The binding site on this HTH arsR-type domain-containing protein from Bacilli is largely polar and rich in positive charge. Lysines, an arginine and small hydroxyl and amide side chains are interspersed with a tyrosine and a few aliphatic residues, spread over helices, strands and loops. A binder must therefore find surface to bury among groups that are readily solvated by water.

Target sequence: MTIKLLNIDDEKRARIFKALSEKKRIEIVRYLMERPQANSCGEIGRTLGMDKSNVTYHLKIMNDAELIHVVREGQNKKIHLVKDMFNAAVPGFLDSL

Starting minibinder, 63 residues: MSNRELAEEFVAAFFETDPSLSAREVANAVYLYGPDSEDDSEEDFEEFMGFVKEIAREVFGDN

Here is the predicted structure of the unmutated complex.
Amino acid sequence: MTIKLLNIDDEKRARIFKALSEKKRIEIVRYLMERPQANSCGEIGRTLGMDKSNVTYHLKIMNDAELIHVVREGQNKKIHLVKDMFNAAVPGFLDSL
Amino acid sequence: MSNRELAEEFVAAFFETDPSLSAREVANAVYLYGPDSEDDSEEDFEEFMGFVKEIAREVFGDN
């Protein structure tokens, strides 16, 4: 999926700030920065002390904001930060973590 | 834990967190971001998702 960074409207900005307004989602961002390879919601949950179902909800919110990209490969999922979206919408945020 | 019990857990967590979601949104999120069906068959995963869809409609209302 190609991210268009030429125009971020206010609806997109609202979704991004909603996604970053929860400290658990910031912990997920930090986790994914430290482990750029794909991880399951189970592994994220075990590492961060969160139920898989709650991780799943948080990932939905982050994906709605286009801050993560999820690719399903057979029985596994790959979860990636969309760093270009962070750099466009909240410059410096990833570097501050 | 049975596939039905697991589906109930996921749907309940979504409802407790965001009861304004549609059943379709919940099912789609669980499909995309939910648990891996690692050593399970495609049939087992389809059964789990069938329960998710059923329970989400019961809990969130028909979309």

All structures and changes in binding described here are computed, with none measured experimentally. Each variant is built on the best design so far, called the parent sequence, and compared with it.

## Asp36Leu

Binder Asp36, in the loop after helix 2, only grazes target Ser40, Gln75, Asn76 and Lys77. Replacing it with leucine is expected to hurt, and aspartate stays. Leucine rests against target Gln75 and Lys77, but this polar, basic patch probably suits a carboxylate better than a hydrocarbon.

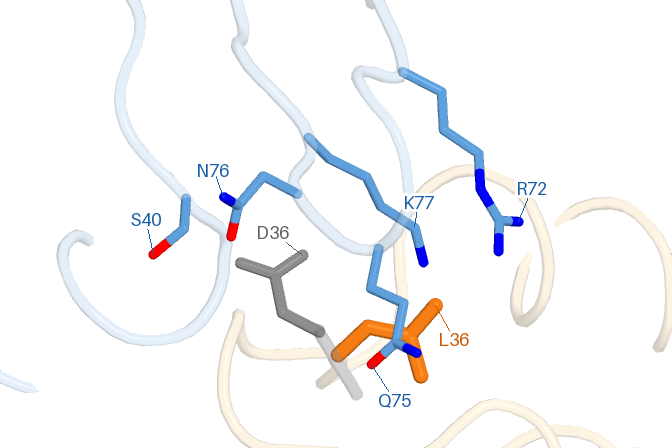
Asp36Leu near target Ser40, Arg72, Gln75, Asn76 and Lys77, with the old side chain gray, the new one orange and target residues blue. The close-ups each come from a single predicted structure, whose polar contacts are dashed; the text follows the consensus of the predictions, so the two can differ.

## Glu38Asp

In the same binder loop, Glu38 brushes target Asn76. Shortening it to aspartate leaves the prediction about level, so the parent sequence stands. Asp38 lies against target Gln75, apparently exchanging one peripheral contact for another while preserving the charge.

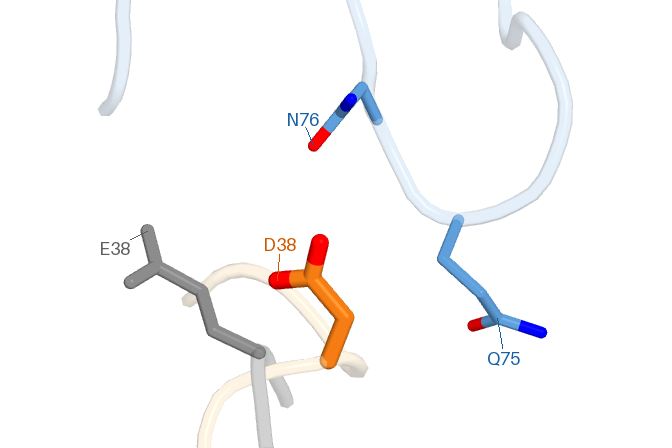
Glu38Asp beside target Gln75 and Asn76.

## Thr17Asn

Thr17, at the end of binder helix 1, sits against target Tyr57. With asparagine here, the variant comes out far ahead in the prediction and becomes the parent sequence. Asn17 meets the same tyrosine, so the contacts do not explain the gain. An amide may fit beside the ring better than branched threonine does.

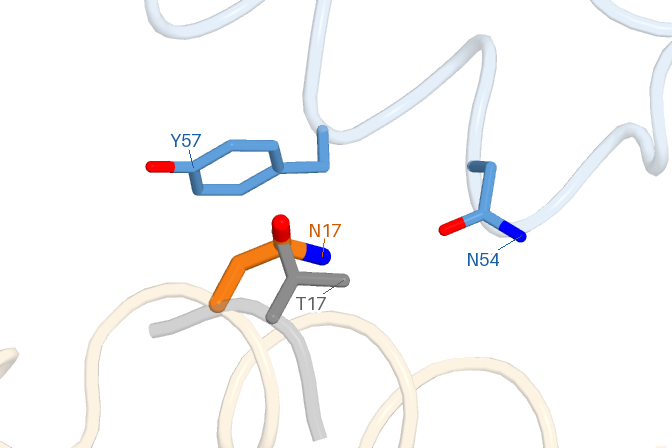
Thr17Asn with target Asn54 and Tyr57.

## Asn17Gln

Glutamine lengthens binder Asn17, the neighbor of target Tyr57, by a methylene group. The change is computed to be neutral and is not kept. Gln17 still meets Tyr57, while binder Asp36 gains a hydrogen bond to the backbone of target Lys77. Either amide length seems acceptable.

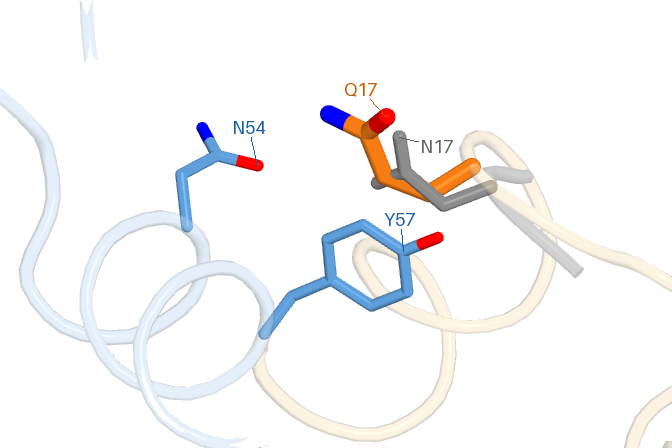
Asn17Gln with target Asn54 and Tyr57.

## Ser37Asp

Binder loop residue Ser37 makes only marginal contact with target Gln75. An aspartate here performs much like the parent sequence in silico, and serine remains. Asp37 forms a salt bridge with target Lys52, but the cost of shedding water may offset the attraction.

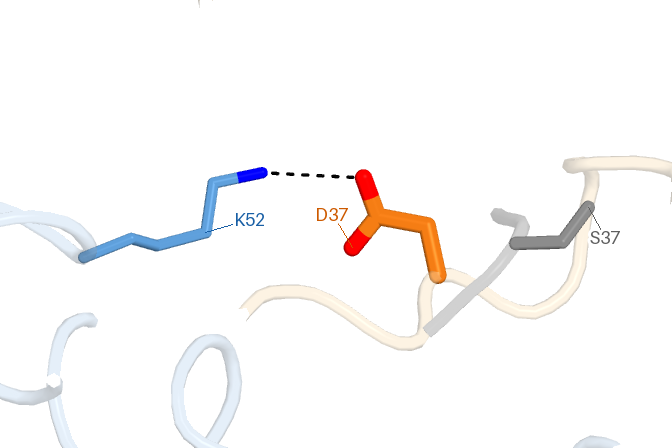
Ser37Asp near target Lys52, with the old binder overlaid on the new pose.

## Tyr31Phe + Glu38Gly

Tyr31 in binder helix 2 leans on and hydrogen-bonds to target Arg72, and its backbone bonds to target Lys77. Binder Glu38 has no persistent partner. Together, the changes make little predicted difference and are set aside. Phe31 loses the Arg72 contacts but keeps the backbone bond, while Gly38 skims target Gln75 and Asn76. The arginine interaction appears dispensable, although the changes could offset each other.

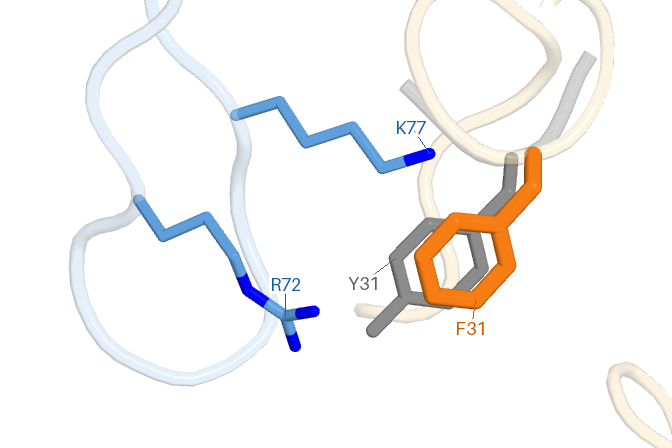
Tyr31Phe beside target Arg72 and Lys77.

## Phe10Ser + Glu38Tyr

Phe10 in binder helix 1 covers target Lys52, Ser53 and Thr56, whereas binder Glu38 makes no lasting contact. This variant is far less likely to bind, by the model, and is dropped. Ser10 scarcely reaches Ser53, Tyr38 finds no steady partner, and binder Pro35 now meets Lys52. Lost aromatic packing is a plausible cause, but neither change is tested alone.

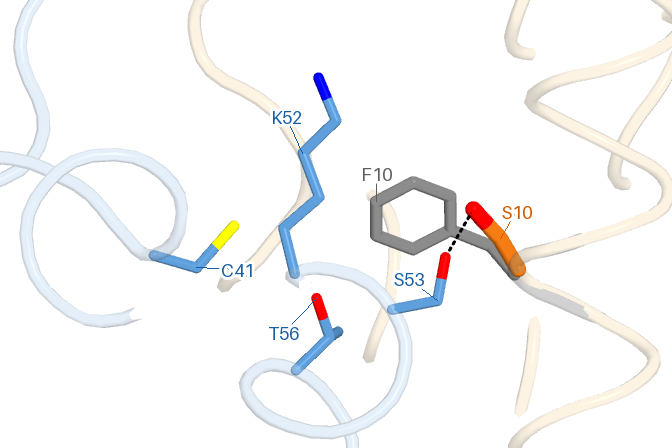
Phe10Ser among target Cys41, Lys52, Ser53 and Thr56.

## Leu32Asp + Tyr33Leu

In binder helix 2, Leu32 lightly touches target Val70 and Lys77. Its neighbor Tyr33 lies against target Leu59, Lys60, Asn63 and Val70, hydrogen-bonding to Asn63 and, through its backbone, to Thr56. The double change outperforms the parent sequence in silico and is carried forward.

Leu33 retains the packing with Leu59, Lys60 and Asn63 without those hydrogen bonds, and Asp32 sits at the fringe of target Val70, Arg72 and Lys77. Binder Pro35 now meets target Lys52, while binder Asp36 contacts target Asn76 and bonds to the Lys77 backbone. A smaller residue at 33 may let the loop settle, and a polar one at 32 may suit its basic surroundings, but their contributions are not separated.

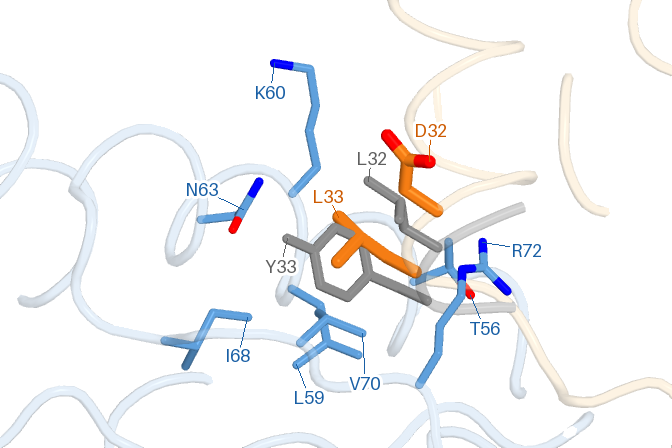
Leu32Asp + Tyr33Leu facing target Thr56, Leu59, Lys60, Asn63, Val70 and Arg72.

## Val30Gly

Val30 in binder helix 2 has only glancing contact with target Thr56 and Lys77. Glycine is computed to be strongly unfavorable, so valine stays. Gly30 still grazes Lys77, but binder Phe10 loses target Lys52 and Ser53, and binder Leu33 trades target Asn63 for Val70. New polar contacts, including a salt bridge from binder Glu25 to target Lys60, do not compensate. Valine probably supports the binder's own packing, and flexible glycine may also weaken the helix.

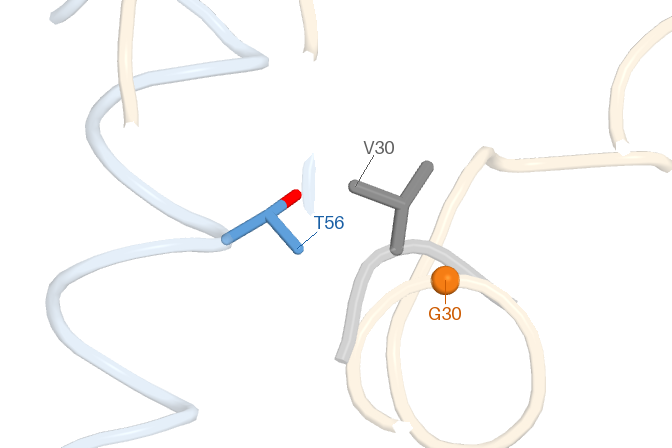
Val30Gly near target Thr56.

## Ile55Leu

Ile55 in binder helix 3 has no regular contact with the target. Leucine is expected to neither help nor hurt, and is not adopted. It also stays clear of the interface, which probably explains the tolerance. Elsewhere, binder Asn17 bonds to target Asn54, binder Asp36 meets target Gln75, and binder Pro35 leaves target Lys52.

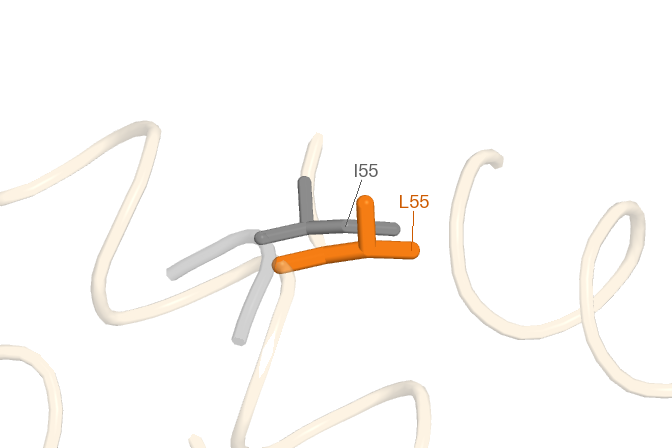
Ile55Leu, with no target residue near enough to be drawn.

## Gly34Thr

Binder Gly34 begins the loop after helix 2 and makes a backbone hydrogen bond to target Lys77. The threonine variant falls far behind in the prediction and is discarded. The bond survives, but the binder shifts: its Phe10 and Ala13 lose target Ser53, its Asn3 bonds there instead, and its Leu6 and Glu9 meet target Tyr57. This turn may need glycine's small size or backbone freedom.

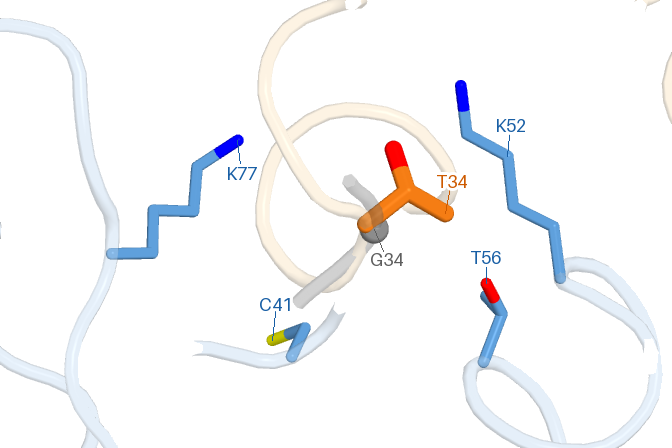
Gly34Thr among target Cys41, Lys52, Thr56 and Lys77.

## Phe14Tyr

Phe14 in binder helix 1 nestles against target Thr56, Tyr57 and Lys60. Adding a hydroxyl is expected to hurt greatly, and phenylalanine is retained. Tyr14 keeps these neighbors and hydrogen-bonds to the side chain and backbone of Thr56. Despite further new contacts, binder Leu21, Leu33 and Pro35 lose target Lys60, Asn63 and Lys52, respectively. Accommodating the hydroxyl seems to disturb the surrounding fit.

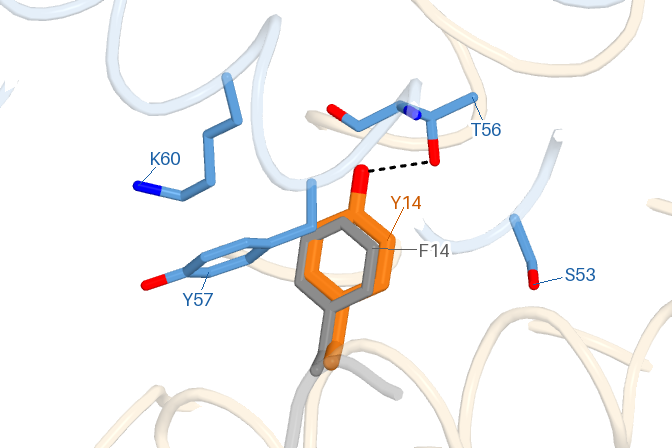
Phe14Tyr against target Ser53, Thr56, Tyr57 and Lys60.

## Leu33Trp + Gly34Ser

Binder Leu33 contacts target Leu59, Lys60 and Asn63, and the adjacent Gly34 backbone bonds to target Lys77. Enlarging both residues gives a variant that underperforms by a wide margin in silico and is not kept. Its placement is too uncertain for contacts to be assigned. Crowding at the end of helix 2 is possible, with either or both changes responsible.

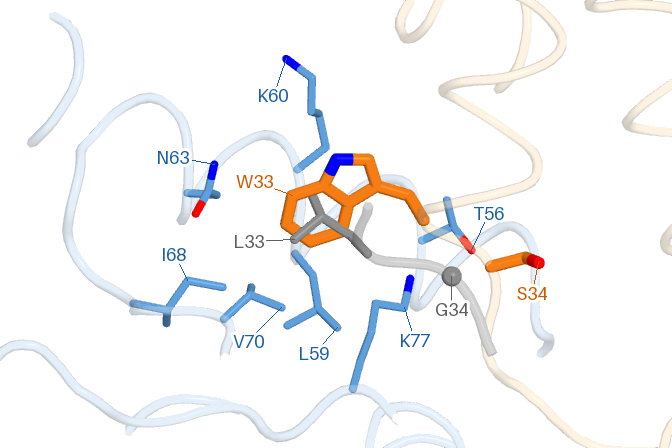
Leu33Trp + Gly34Ser with target Thr56, Leu59, Lys60, Asn63, Val70 and Lys77.

## Asp32Gln

Binder Asp32 lies just within reach of target Val70, Arg72 and Lys77. Longer, uncharged glutamine comes out about even in the prediction, leaving the parent sequence unchanged. Gln32 skims those residues and target Asn63, and binder Asn17 gains a hydrogen bond to target Asn54. Negative charge at 32 appears unnecessary.

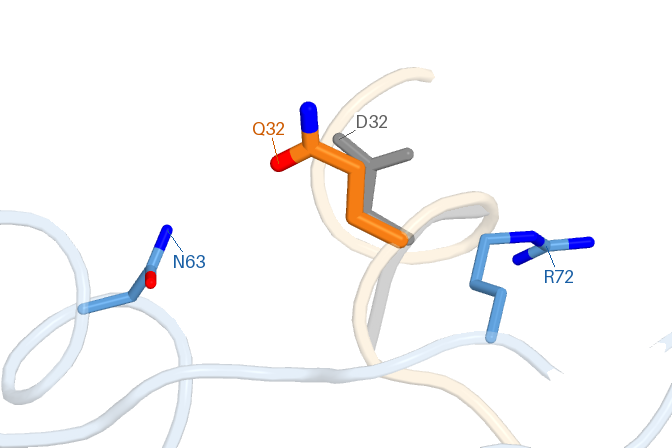
Asp32Gln near target Asn63 and Arg72.

## Asp32Asn

Asparagine preserves the size of binder Asp32 but removes its charge near target Val70, Arg72 and Lys77. By the model, this variant is about as likely to bind, and aspartate stays. Asn32 brushes only Val70 and Lys77, suggesting that proximity to the arginine adds little.

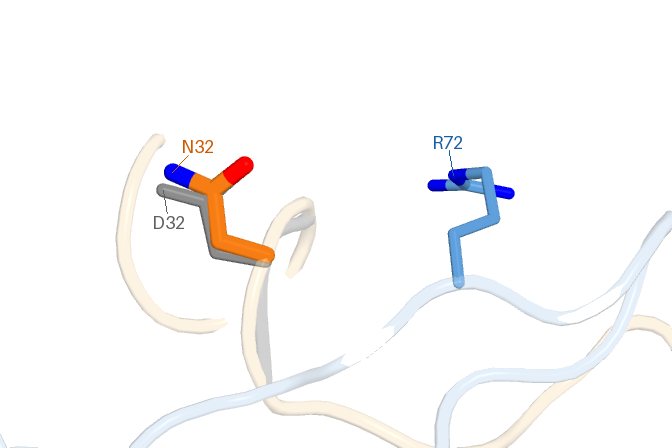
Asp32Asn near target Arg72.

## Asp32Glu

Glutamate extends the carboxylate of binder Asp32, which borders target Val70, Arg72 and Lys77. The computed effect is negligible, and the change is not adopted. Glu32 keeps the same faint contacts, while binder Asp18 loses its packing against target Tyr57. Position 32 seems indifferent among these polar side chains.

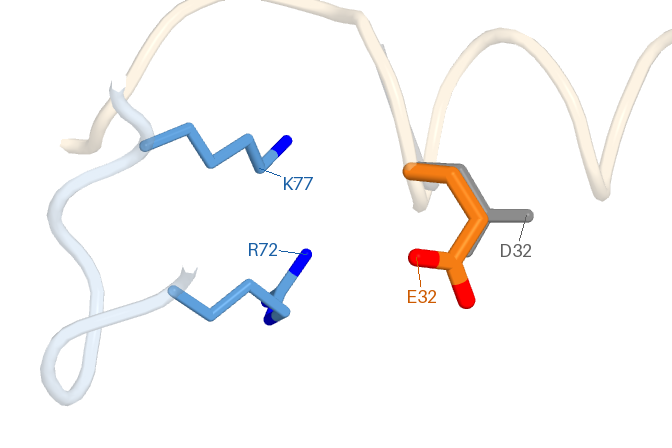
Asp32Glu beside target Arg72 and Lys77.

## Asp18Leu

Asp18, in the loop after binder helix 1, rests against target Tyr57. Leucine roughly ties with it in silico, so the parent sequence holds. Leu18 instead meets target Lys60 and Ile61, and binder Asn17 hydrogen-bonds to Tyr57. The contacts gained and lost may simply balance.

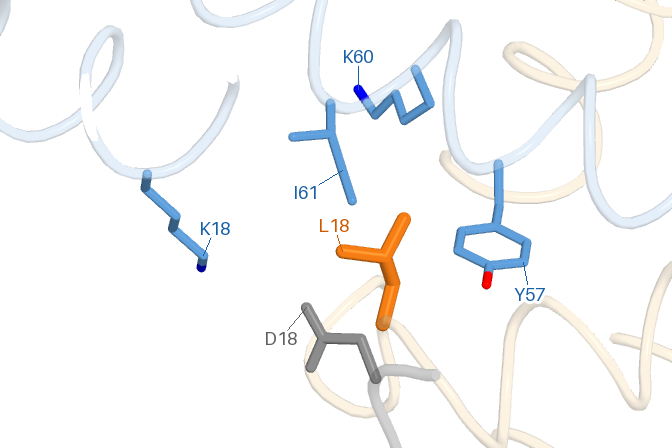
Asp18Leu among target Lys18, Tyr57, Lys60 and Ile61.

## What the predictions favor

The best design carries Thr17Asn + Leu32Asp + Tyr33Leu. It comes out far ahead of the starting sequence in the prediction, with a confidently modelled interface.

Its sequence: MSNRELAEEFVAAFFENDPSLSAREVANAVYDLGPDSEDDSEEDFEEFMGFVKEIAREVFGDN

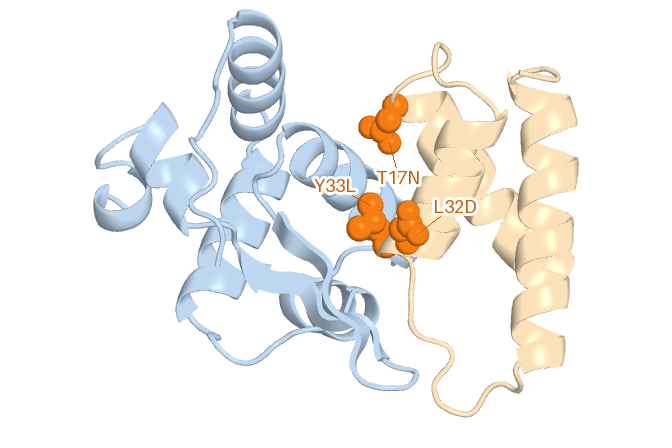
The whole complex, with the target pale blue, the binder pale orange and side chains that differ from the start as orange spheres.

The predictions favor close nonpolar packing along the target helix running through Lys52 to Asn63. Binder Phe10, Ala13 and Phe14 cover target Lys52, Ser53, Thr56 and Tyr57, while binder Leu21, Ala29 and Leu33 gather around target Lys60. At binder position 17, beside target Tyr57, an amide is preferred to threonine. Leucine at binder position 33 is favored in combination with a polar residue at 32, charged or not.

On the target strand, the modelled interface uses backbone-mediated hydrogen bonds linking binder Tyr31, Gly34 and Asp36 to target Lys77. Glycine is preferred at 34 and aspartate at 36, as is valine at 30 despite its slight contact.

In the binder, the predictions argue against a hydroxyl on Phe14, glycine at 30, threonine at 34 and leucine at 36. They also disfavor the paired changes that remove the Phe10 ring or enlarge positions 33 and 34. Binder positions 18, 31, 37, 38 and 55 tolerate some substitution without predicted gain. Extra salt bridges and hydrogen bonds are not by themselves expected to improve binding, especially when existing packing is lost.